Nanobody swaps on a bacterial sugar-transport protein

The target is the glucitol/sorbitol-specific IIA component of the PTS system from Enterococcus asini.

Target sequence: MIDGKIIDIGEEALAEDDNLVLFFGPTVTPGLRPYAVVQEITRPEEITLRVGRQILFGGESYQIQAVGSLAEANLKAIGHVTMVFGEVSQPELVNAIYLSPAKVPDFTVGQLIQYPGGAQDE

Starting nanobody: QVQLVESGGGLVQAGGSLKVSCAASGRTSRILRMAWFRQAPGKEREFVSGIDILGDTDYADSVKGRFTISRDNTKNTVSLQMDSLKPEDTAVYYCAASKEALTGLSILEGYQYWGQGTQVTVSS

Predicted structure:
């Protein structure tokens, strides 16, 4: 798996009863940073997002239900993805990963995020 | 969890002006982008104009210079001032909103919340 680390949580990034969380890498603009969970990913180019694979948030496993057509590329390039902890919407958001269970993790600065990818997932 | 309600549609003569508005209610925190799309009979839904929370805007080429989008972030309302209206502007106008940030303003699949639409009819 490929390790990411939460390095900042914007003051508007998390809302009660909202199942959508924006992630950005360290290059996020000041205008968007308040709305984002900011992450730093060690080997982002090795990430492979596939339905049925897992993402771990602080060791808690979430299954990928759907992957938007731009999500993997943006996650690799700039650490950006929209994580939806719930059912796949219609239309499906192009920059989203849809995850199960429908419970937003308790995100904290310093928390480990583990993405599928690398030689160990082959 | 977000409801969008359009208002201000109607019948107007070619060359006239009309303003449509959209109000968001429900869980409106972190609505980062709002837009107008339109759909004429027999055509696919098309982008008209969008605005993000930073005030950056985009317009379809067919409406540039004639339409102006504006947003009140504290009320989560978006408006579209439509000037120099043409018969080809006749359509149902849909408000859209997103809590997503990076997808281009014109991409339909970047918007998760939609209104039911308001009819704009431009007579010759």
């Amino acid at each position: 798996m490929i390790d990411g680390k939460i390095i900042d949580i914007g003051e508007e990034a998390l809302a009660e009863d909202d199942n959508l969380v924006l992630f950005f890498g360290p290059t996020v603009t000041p205008g968007l940073r308040p709305y984002a969970v900011v992450q730093e990913i060690t080997r982002p180019e090795e990430i492979t997002l596939r339905v049925g694979r897992q993402i771990l948030f602080g060791g808690e496993s979430y299954q990928i239900q759907a992957v938007g057509s731009l999500a993997e590329a943006n996650l690799k390039a700039i650490g950006h993805v929209t994580m939806v902890f719930g059912e796949v919407s219609q239309p499906e958001l192009v920059n989203a990963i849809y995850l199960s269970p429908a419970k937003v993790p308790d995100f904290t600065v310093g928390q480990l995020i583990q993405y599928p990818g690398g030689a160990q997932d082959e | 969890q977000v409801q969008l309600v359009e208002s201000g549609g109607g019948l107007v003569q070619a060359g006239g002006s009309l303003k449509v508005s959209c109000a968001a209610s429900g869980r409106t925190s972190r609505i980062l982008r709002m837009a107008w799309f339109r759909q004429a009979p027999g055509k696919e839904r098309e982008f008209v104009s969008g605005i993000d929370i930073l005030g950056d805007t985009d317009y379809a080429d067919s409406v540039k210079g004639r339409f102006t989008i504006s947003r009140d972030n504290t009320k989560n309302t978006v408006s579209l001032q439509m000037d120099s209206l043409k018969p080809e502007d006749t359509a149902v106008y849909y408000c859209a909103a997103s809590k997503e940030a990076l997808t281009g303003l014109s991409i339909l699949e970047g918007y998760q919340y939609w209104g039911q639409g308001t009819q704009v009819t431009v007579s010759s």

Every structure and outcome here is computed, not measured, so real binding may differ from what the models suggest.

The starting nanobody is the first template. What happens if Arg30, in the binder's CDR1 loop, loses its whole side chain in the swap Arg30Gly?

Prediction: A large loss, and the template stays as it was. Arg30 forms a salt bridge with the target's Asp18, hydrogen-bonds to the backbone of the target's Ala13 and Leu20, and rests against Glu12. Gly30 has no side chain to do any of this, and the model no longer places the residue with confidence. The missing charge and reach probably explain the drop.

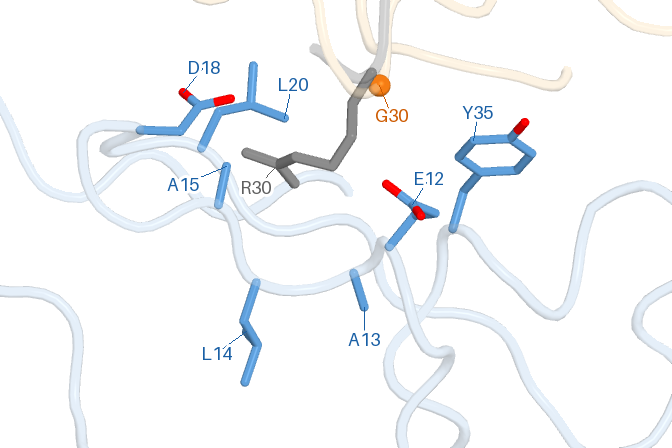
The Arg30Gly swap in close-up, with the old side chain in gray, the new residue in orange and the target's Glu12, Ala13, Leu14, Ala15, Asp18, Leu20 and Tyr35 in blue. Each close-up shows one of several predicted models, with close polar atoms joined by dashes; some don't hold up in repeat predictions, and the text doesn't count them.

Can Gly110, late in the binder's CDR3 loop, carry a small methyl group, as in Gly110Ala?

Prediction: No real change in affinity, so the template keeps Gly110. The glycine only grazes the target's Leu93, and Ala110 only grazes Leu93 and Val94. One methyl group at the edge of the contact is probably too small a change to matter.

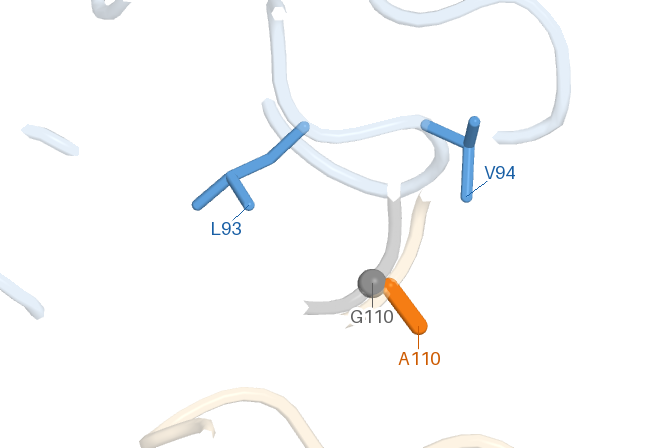
The Gly110Ala swap beside the target's Leu93 and Val94.

Back in CDR1, what if the positive charge at position 30 stays but its carrier changes, as in Arg30Lys?

Prediction: The swap is favored by the calculation, and Lys30 joins the template. Lys30 keeps the salt bridge with the target's Asp18 and the hydrogen bonds to the backbone of Ala13 and Leu20. It gives up Arg30's contact with Glu12 and gains one with Leu22. Keeping the charge plausibly preserves the anchor, but these contacts alone don't show why lysine should beat arginine. Contacts also shift in CDR3, where the binder's Glu100 now touches the target's Leu93.

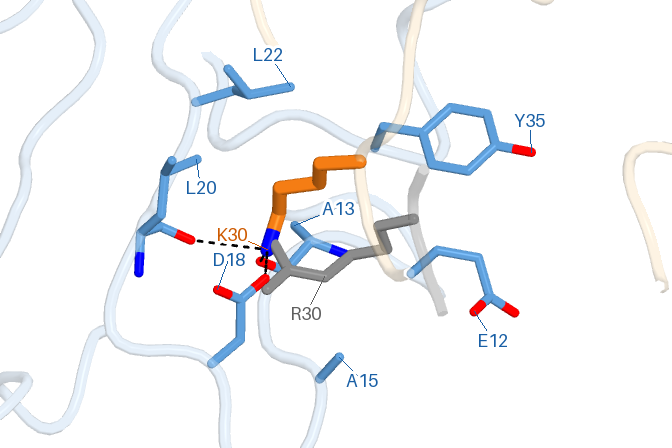
The Arg30Lys swap with the target's Glu12, Ala13, Ala15, Asp18, Leu20, Leu22 and Tyr35.

Glu100 sits in CDR3. What does trading its negative charge for a greasy side chain do, as in Glu100Met?

Prediction: This mutant is more likely to bind, by the model, and Met100 is carried forward. Glu100 hydrogen-bonds to the target's Asn95 and to the backbone of Val94, while also touching Leu93. Met100 drops those hydrogen bonds and lies against Thr82, Leu93 and Asn95 instead. An uncharged, flexible side chain may simply suit the neighborhood of Leu93 better. The gain comes even though the salt bridge from Lys30 to the target's Asp18 is absent from this model.

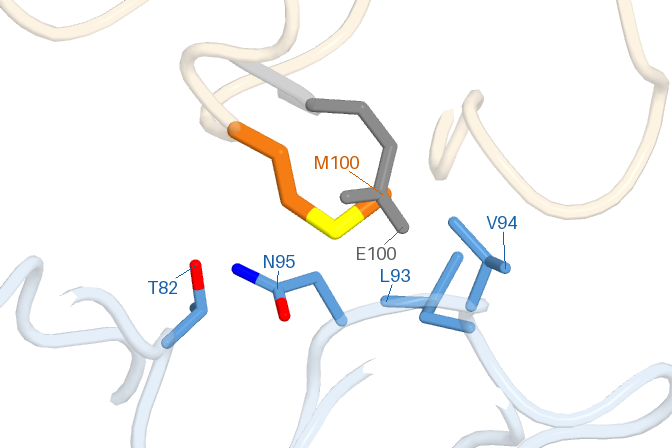
The Glu100Met swap with the target's Thr82, Leu93, Val94 and Asn95.

What if three positions change together: Arg27Pro in CDR1, with Glu109Asp and Tyr111Asn at the far end of CDR3?

Prediction: Affinity is expected to fall, and none of the three is kept. Arg27 hydrogen-bonds to the backbone of the target's Glu16, whereas Pro27 only brushes Asp17. Asp109 keeps Glu109's contacts with Pro91 and Val94, including the backbone pairing with Val94, and position 111 barely meets Leu93 either way. The contacts therefore point to the lost arginine, whose charge suits this acidic stretch, though the trio doesn't isolate it.

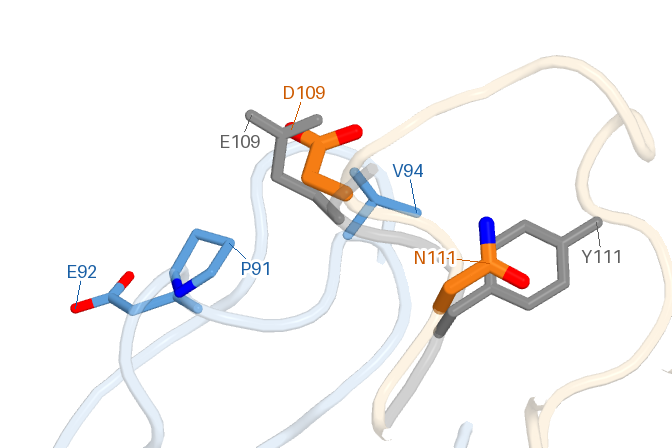
The Glu109Asp and Tyr111Asn swaps near the target's Pro91, Glu92 and Val94.

Could less polar side chains serve at Ser29 and Lys30 in CDR1 and at Gln112 near the end of CDR3, as in Ser29Met, Lys30Thr and Gln112Leu?

Prediction: The calculation strongly disfavors this mutant, and the template is unchanged. Ser29 loses its hydrogen bonds to the target's Glu16, and Met29 settles on Asp18 and Leu20. Thr30 no longer hydrogen-bonds to the backbone of Ala13 and Leu20, touching Tyr35 instead. Leu112 keeps Gln112's contact with Leu93 but not the one with Leu20. Losing the lysine's charge is a likely contributor, but the three effects can't be separated.

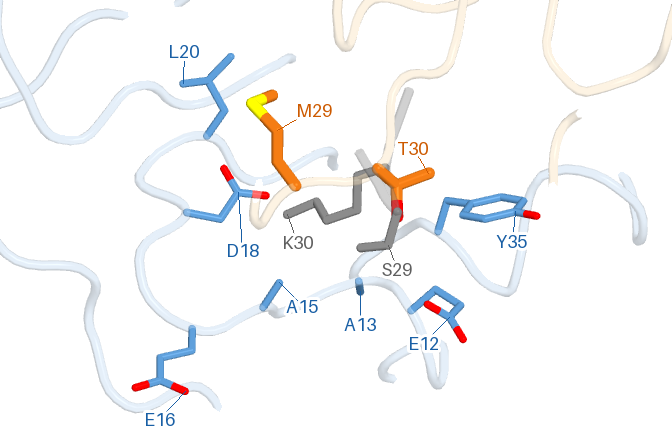
The Ser29Met and Lys30Thr swaps with the target's Glu12, Ala13, Ala15, Glu16, Asp18, Leu20 and Tyr35.

Thr103 lies in the middle of CDR3. Does a more hydrophobic side chain of similar size help there, as in Thr103Val?

Prediction: Affinity stays about level, and Thr103 remains. The threonine has no steady contact in the template, while Val103 rests on the target's Val94 and Asn95. Meanwhile, the binder's Ala101 loses its touch on Leu22, which may offset the new contact.

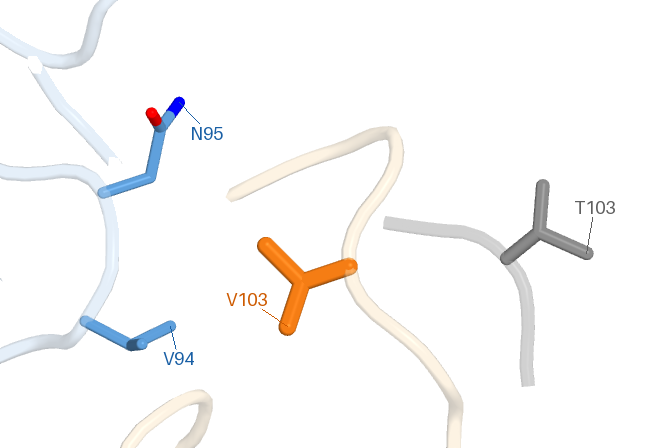
The Thr103Val swap near the target's Val94 and Asn95, with the old binder laid onto the new pose.

How does the template take four swaps at once: Thr28Val in CDR1, with Ala101Pro, Leu105Phe and Gly110Ser in CDR3?

Prediction: The set comes out about even, so it isn't adopted. Val28 loses the backbone hydrogen bond that Thr28 makes to the target's Glu16. Pro101 gives up Ala101's backbone hydrogen bond to His80, as expected of a residue without a backbone N-H, yet still touches His80, Leu22, Phe24 and Leu32. Phe105 finds no steady contact, and Ser110 only grazes Leu93 and Val94. Small gains and losses could be canceling out.

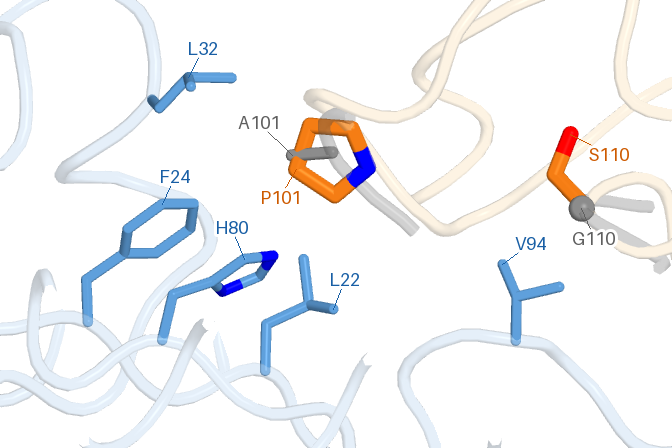
The Ala101Pro and Gly110Ser swaps with the target's Leu22, Phe24, Leu32, His80 and Val94.

What if arginine returns to position 30 while two CDR3 residues turn more polar, as in Lys30Arg, Met100Thr and Leu108Arg?

Prediction: A large drop in affinity, leaving the template alone. Arg30 looks well placed, with a salt bridge to the target's Asp18 and hydrogen bonds to the backbone of Ala13 and Leu20. Thr100, however, keeps only Thr82 of Met100's contacts, losing Leu93 and Asn95, and hydrogen bonds from the binder's Arg27 and Ser29 to Glu16 vanish. Position 108 has no steady contact before or after. The shorter side chain at 100 is a plausible cause, not a proven one.

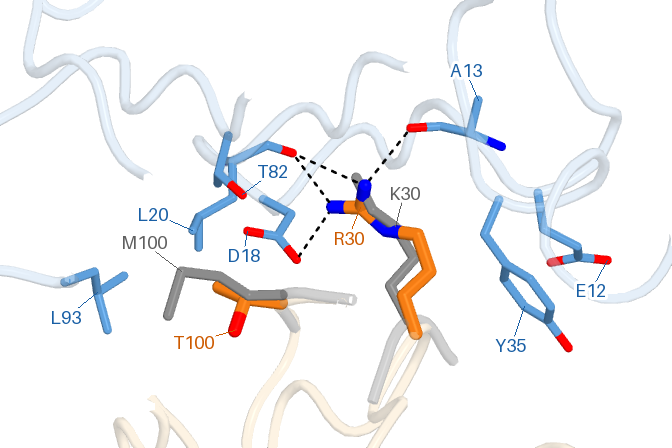
The Lys30Arg and Met100Thr swaps with the target's Glu12, Ala13, Asp18, Leu20, Tyr35, Thr82 and Leu93.

Does stiffening CDR3 at Gly104 matter, as in Gly104Pro?

Prediction: Hardly at all, and Gly104 stays. Neither residue has a steady contact with the target. Nearby, the binder's Met100 and Thr103 pick up the target's Val94, while Ala101 loses Leu22. These small shifts offer no clear reason for a change in either direction.

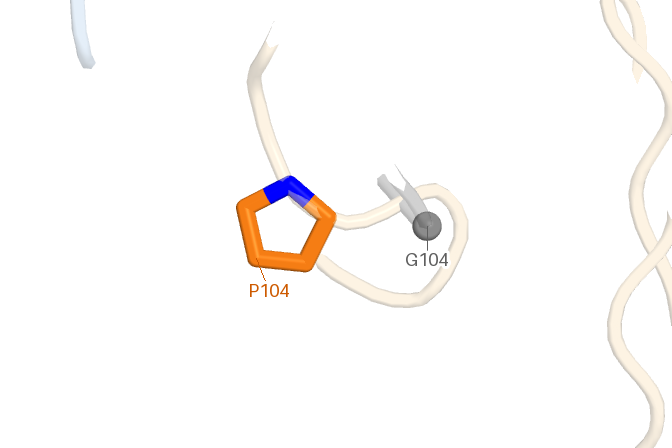
The Gly104Pro swap, with no target residue close enough to be drawn.

What do Ser29Lys in CDR1, Leu54Asn in the CDR2 loop and Thr103Val in CDR3 do in combination?

Prediction: The trio is expected to enhance affinity, and all three swaps enter the template. Lys29 forms a salt bridge with the target's Glu12 and keeps the backbone hydrogen bond to Glu16. Asn54 barely meets Gly31, where Leu54 had rested firmly, and Val103 touches Val94 and Asn95. Since Thr103Val was neutral by itself, the new positive charge facing Glu12 is the likelier source of the gain, though this mutant alone can't settle it.

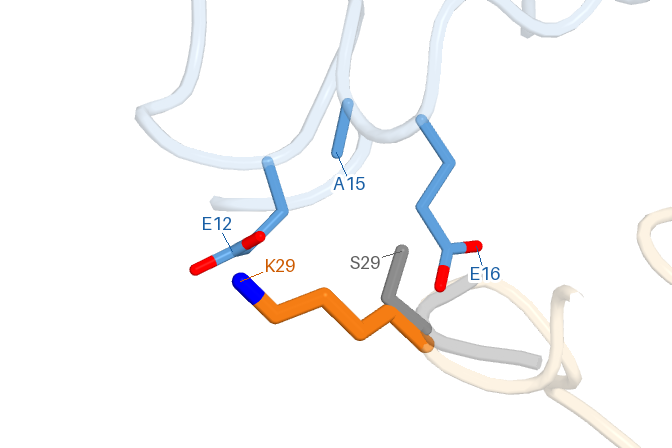
The Ser29Lys swap with the target's Glu12, Ala15 and Glu16.

Can Gly26, at the start of CDR1, and two late CDR3 positions take new shapes, as in Gly26Ile, Gly110His and Tyr111Val?

Prediction: The model sees a severe loss, and the template stands. All three original residues only skim the target, at Glu16, Val94 and Leu93 respectively. In the mutant none of the new side chains is placed with confidence, so the contacts can't say which swap is at fault. Replacing two glycines with much bulkier residues may be part of the trouble.

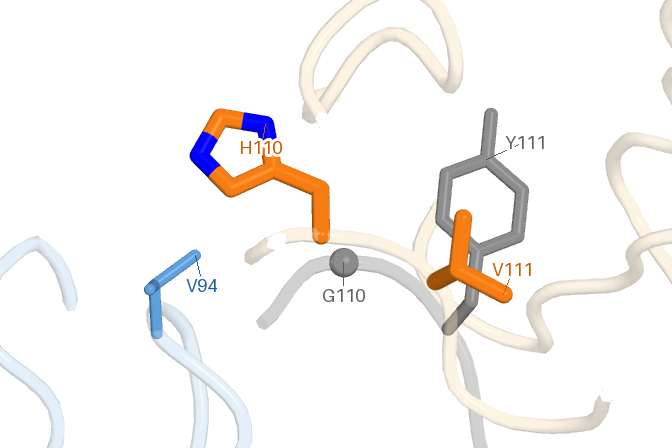
The Gly110His and Tyr111Val swaps near the target's Val94.

What if position 29 alone goes back to its original residue, as in Lys29Ser?

Prediction: Predicted affinity falls, so Lys29 stays. Ser29 keeps the backbone hydrogen bond to the target's Glu16 and adds one from its side chain, but the salt bridge with Glu12 is gone. With nothing else changed, the result supports Lys29 in this template, probably because its positive charge complements Glu12.

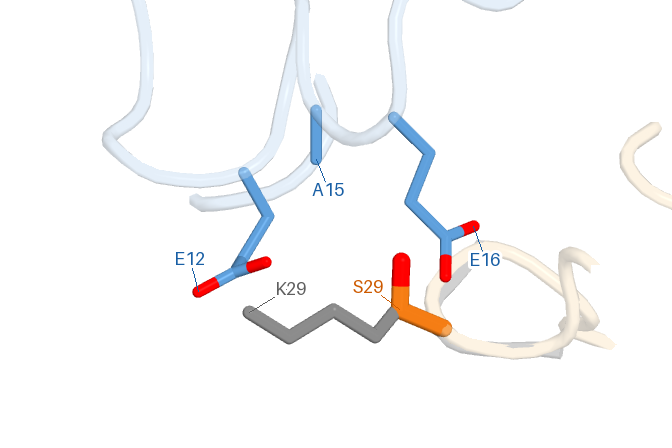
The Lys29Ser swap with the target's Glu12, Ala15 and Glu16.

How about Thr28Ser and Leu32Tyr in CDR1, together with Tyr111Leu in CDR3?

Prediction: The mutant is far less likely to bind, by the model, and nothing carries over. In the template, the binder's Leu32 rests on the target's Tyr35, while Thr28 and Tyr111 make only passing contact with Glu16 and Leu93. None of the replacements gets a reliable position. Tyr32 is larger than leucine and may not fit, but the blame can't be assigned.

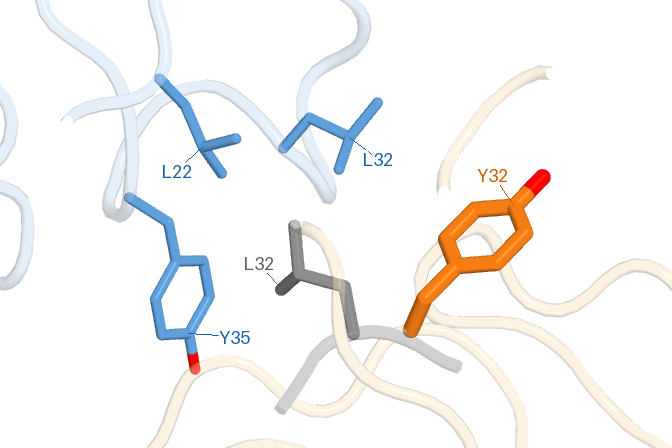
The Leu32Tyr swap with the target's Leu22, Leu32 and Tyr35.

Does Gly104Pro behave differently now that the template carries Lys29, Asn54 and Val103?

Prediction: Affinity is again about the same, and Gly104 is retained. The glycine just reaches the target's Val94, while Pro104 just reaches Leu70. One faint contact replaces another, which fits the flat result.

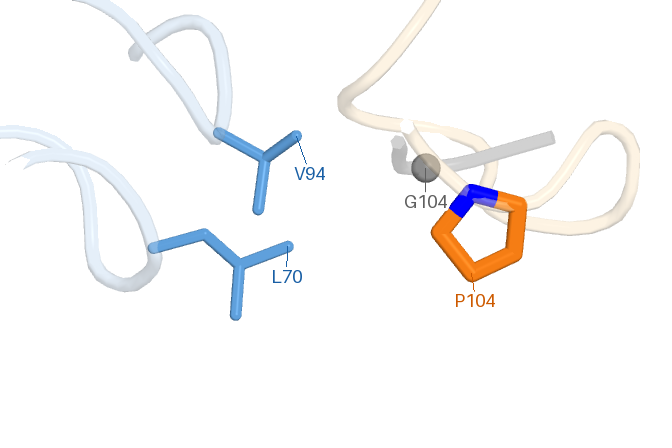
The Gly104Pro swap with the target's Leu70 and Val94.

What if that proline comes with three others: Arg33Met at the end of CDR1, Asn54Leu in CDR2 and Gly110Ser in CDR3?

Prediction: A gain, and all four swaps join the template. Leu54, the starting residue restored, rests on the target's Gly31 and Leu32, where Asn54 had barely touched Gly31. Pro104 now sits against Leu70. Residue 33 has no steady contact either way, and Ser110 still only grazes Val94. The proline was neutral alone, so the leucine's better hydrophobic fit is a reasonable explanation, but Arg33Met remains untested by itself.

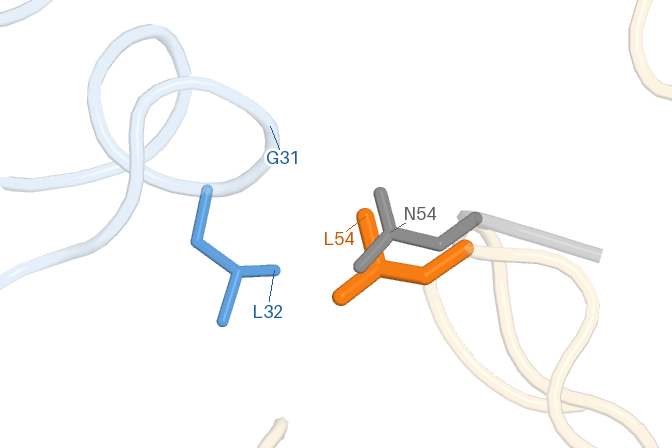
The Asn54Leu swap with the target's Gly31 and Leu32.

This last template is the best design overall, with a large predicted gain over the starting nanobody. It differs by Ser29Lys, Arg30Lys, Arg33Met, Glu100Met, Thr103Val, Gly104Pro and Gly110Ser.

Final design: QVQLVESGGGLVQAGGSLKVSCAASGRTKKILMMAWFRQAPGKEREFVSGIDILGDTDYADSVKGRFTISRDNTKNTVSLQMDSLKPEDTAVYYCAASKMALVPLSILESYQYWGQGTQVTVSS

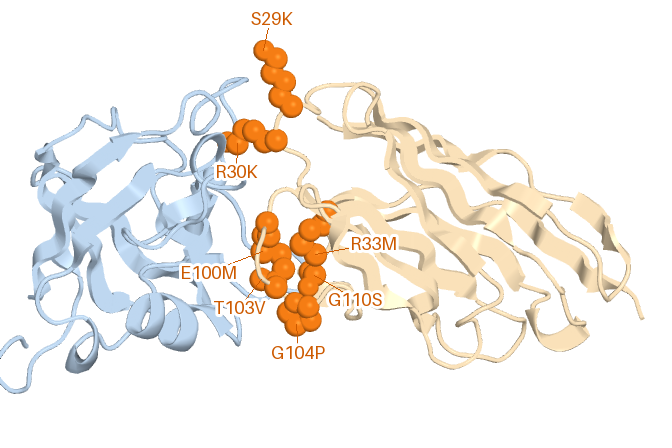
The whole final complex, with the target in pale blue, the binder in pale orange and the side chains that differ from the start as orange spheres.

What does this target want from a binder? The predictions favor positive charge in CDR1, facing the target's acidic loop from Glu12 to Asp18. Position 30 needs a long, charged side chain: lysine is preferred over the starting arginine, and glycine is costly. Threonine there also came with a large loss, though in a mixed set. Lysine at 29 beats serine when tested alone. Arginine at 27 looks worth keeping, since its one replacement, proline, arrived in a losing trio.

Elsewhere the predictions lean toward hydrophobic contact. Methionine at 100 beats glutamate beside Leu93, and threonine there is doubtful. Leucine at 54 suits Gly31 and Leu32 better than asparagine by contact, though it was never isolated. Leucine at 32 is best left against Tyr35, as the only mutant with tyrosine there did badly. At 109, the backbone pairing with Val94 recurs in the models and seems sensible to preserve.

Some positions are forgiving. Valine at 103 and proline at 104 are neutral alone, and so is alanine at 110, where serine also appears tolerable. What to avoid, on this evidence, is removing positive charge from CDR1 or shrinking the side chain at 100. Bulky replacements at Gly26 and Gly110 also call for caution, because the one mutant that tried them lost its reliable pose.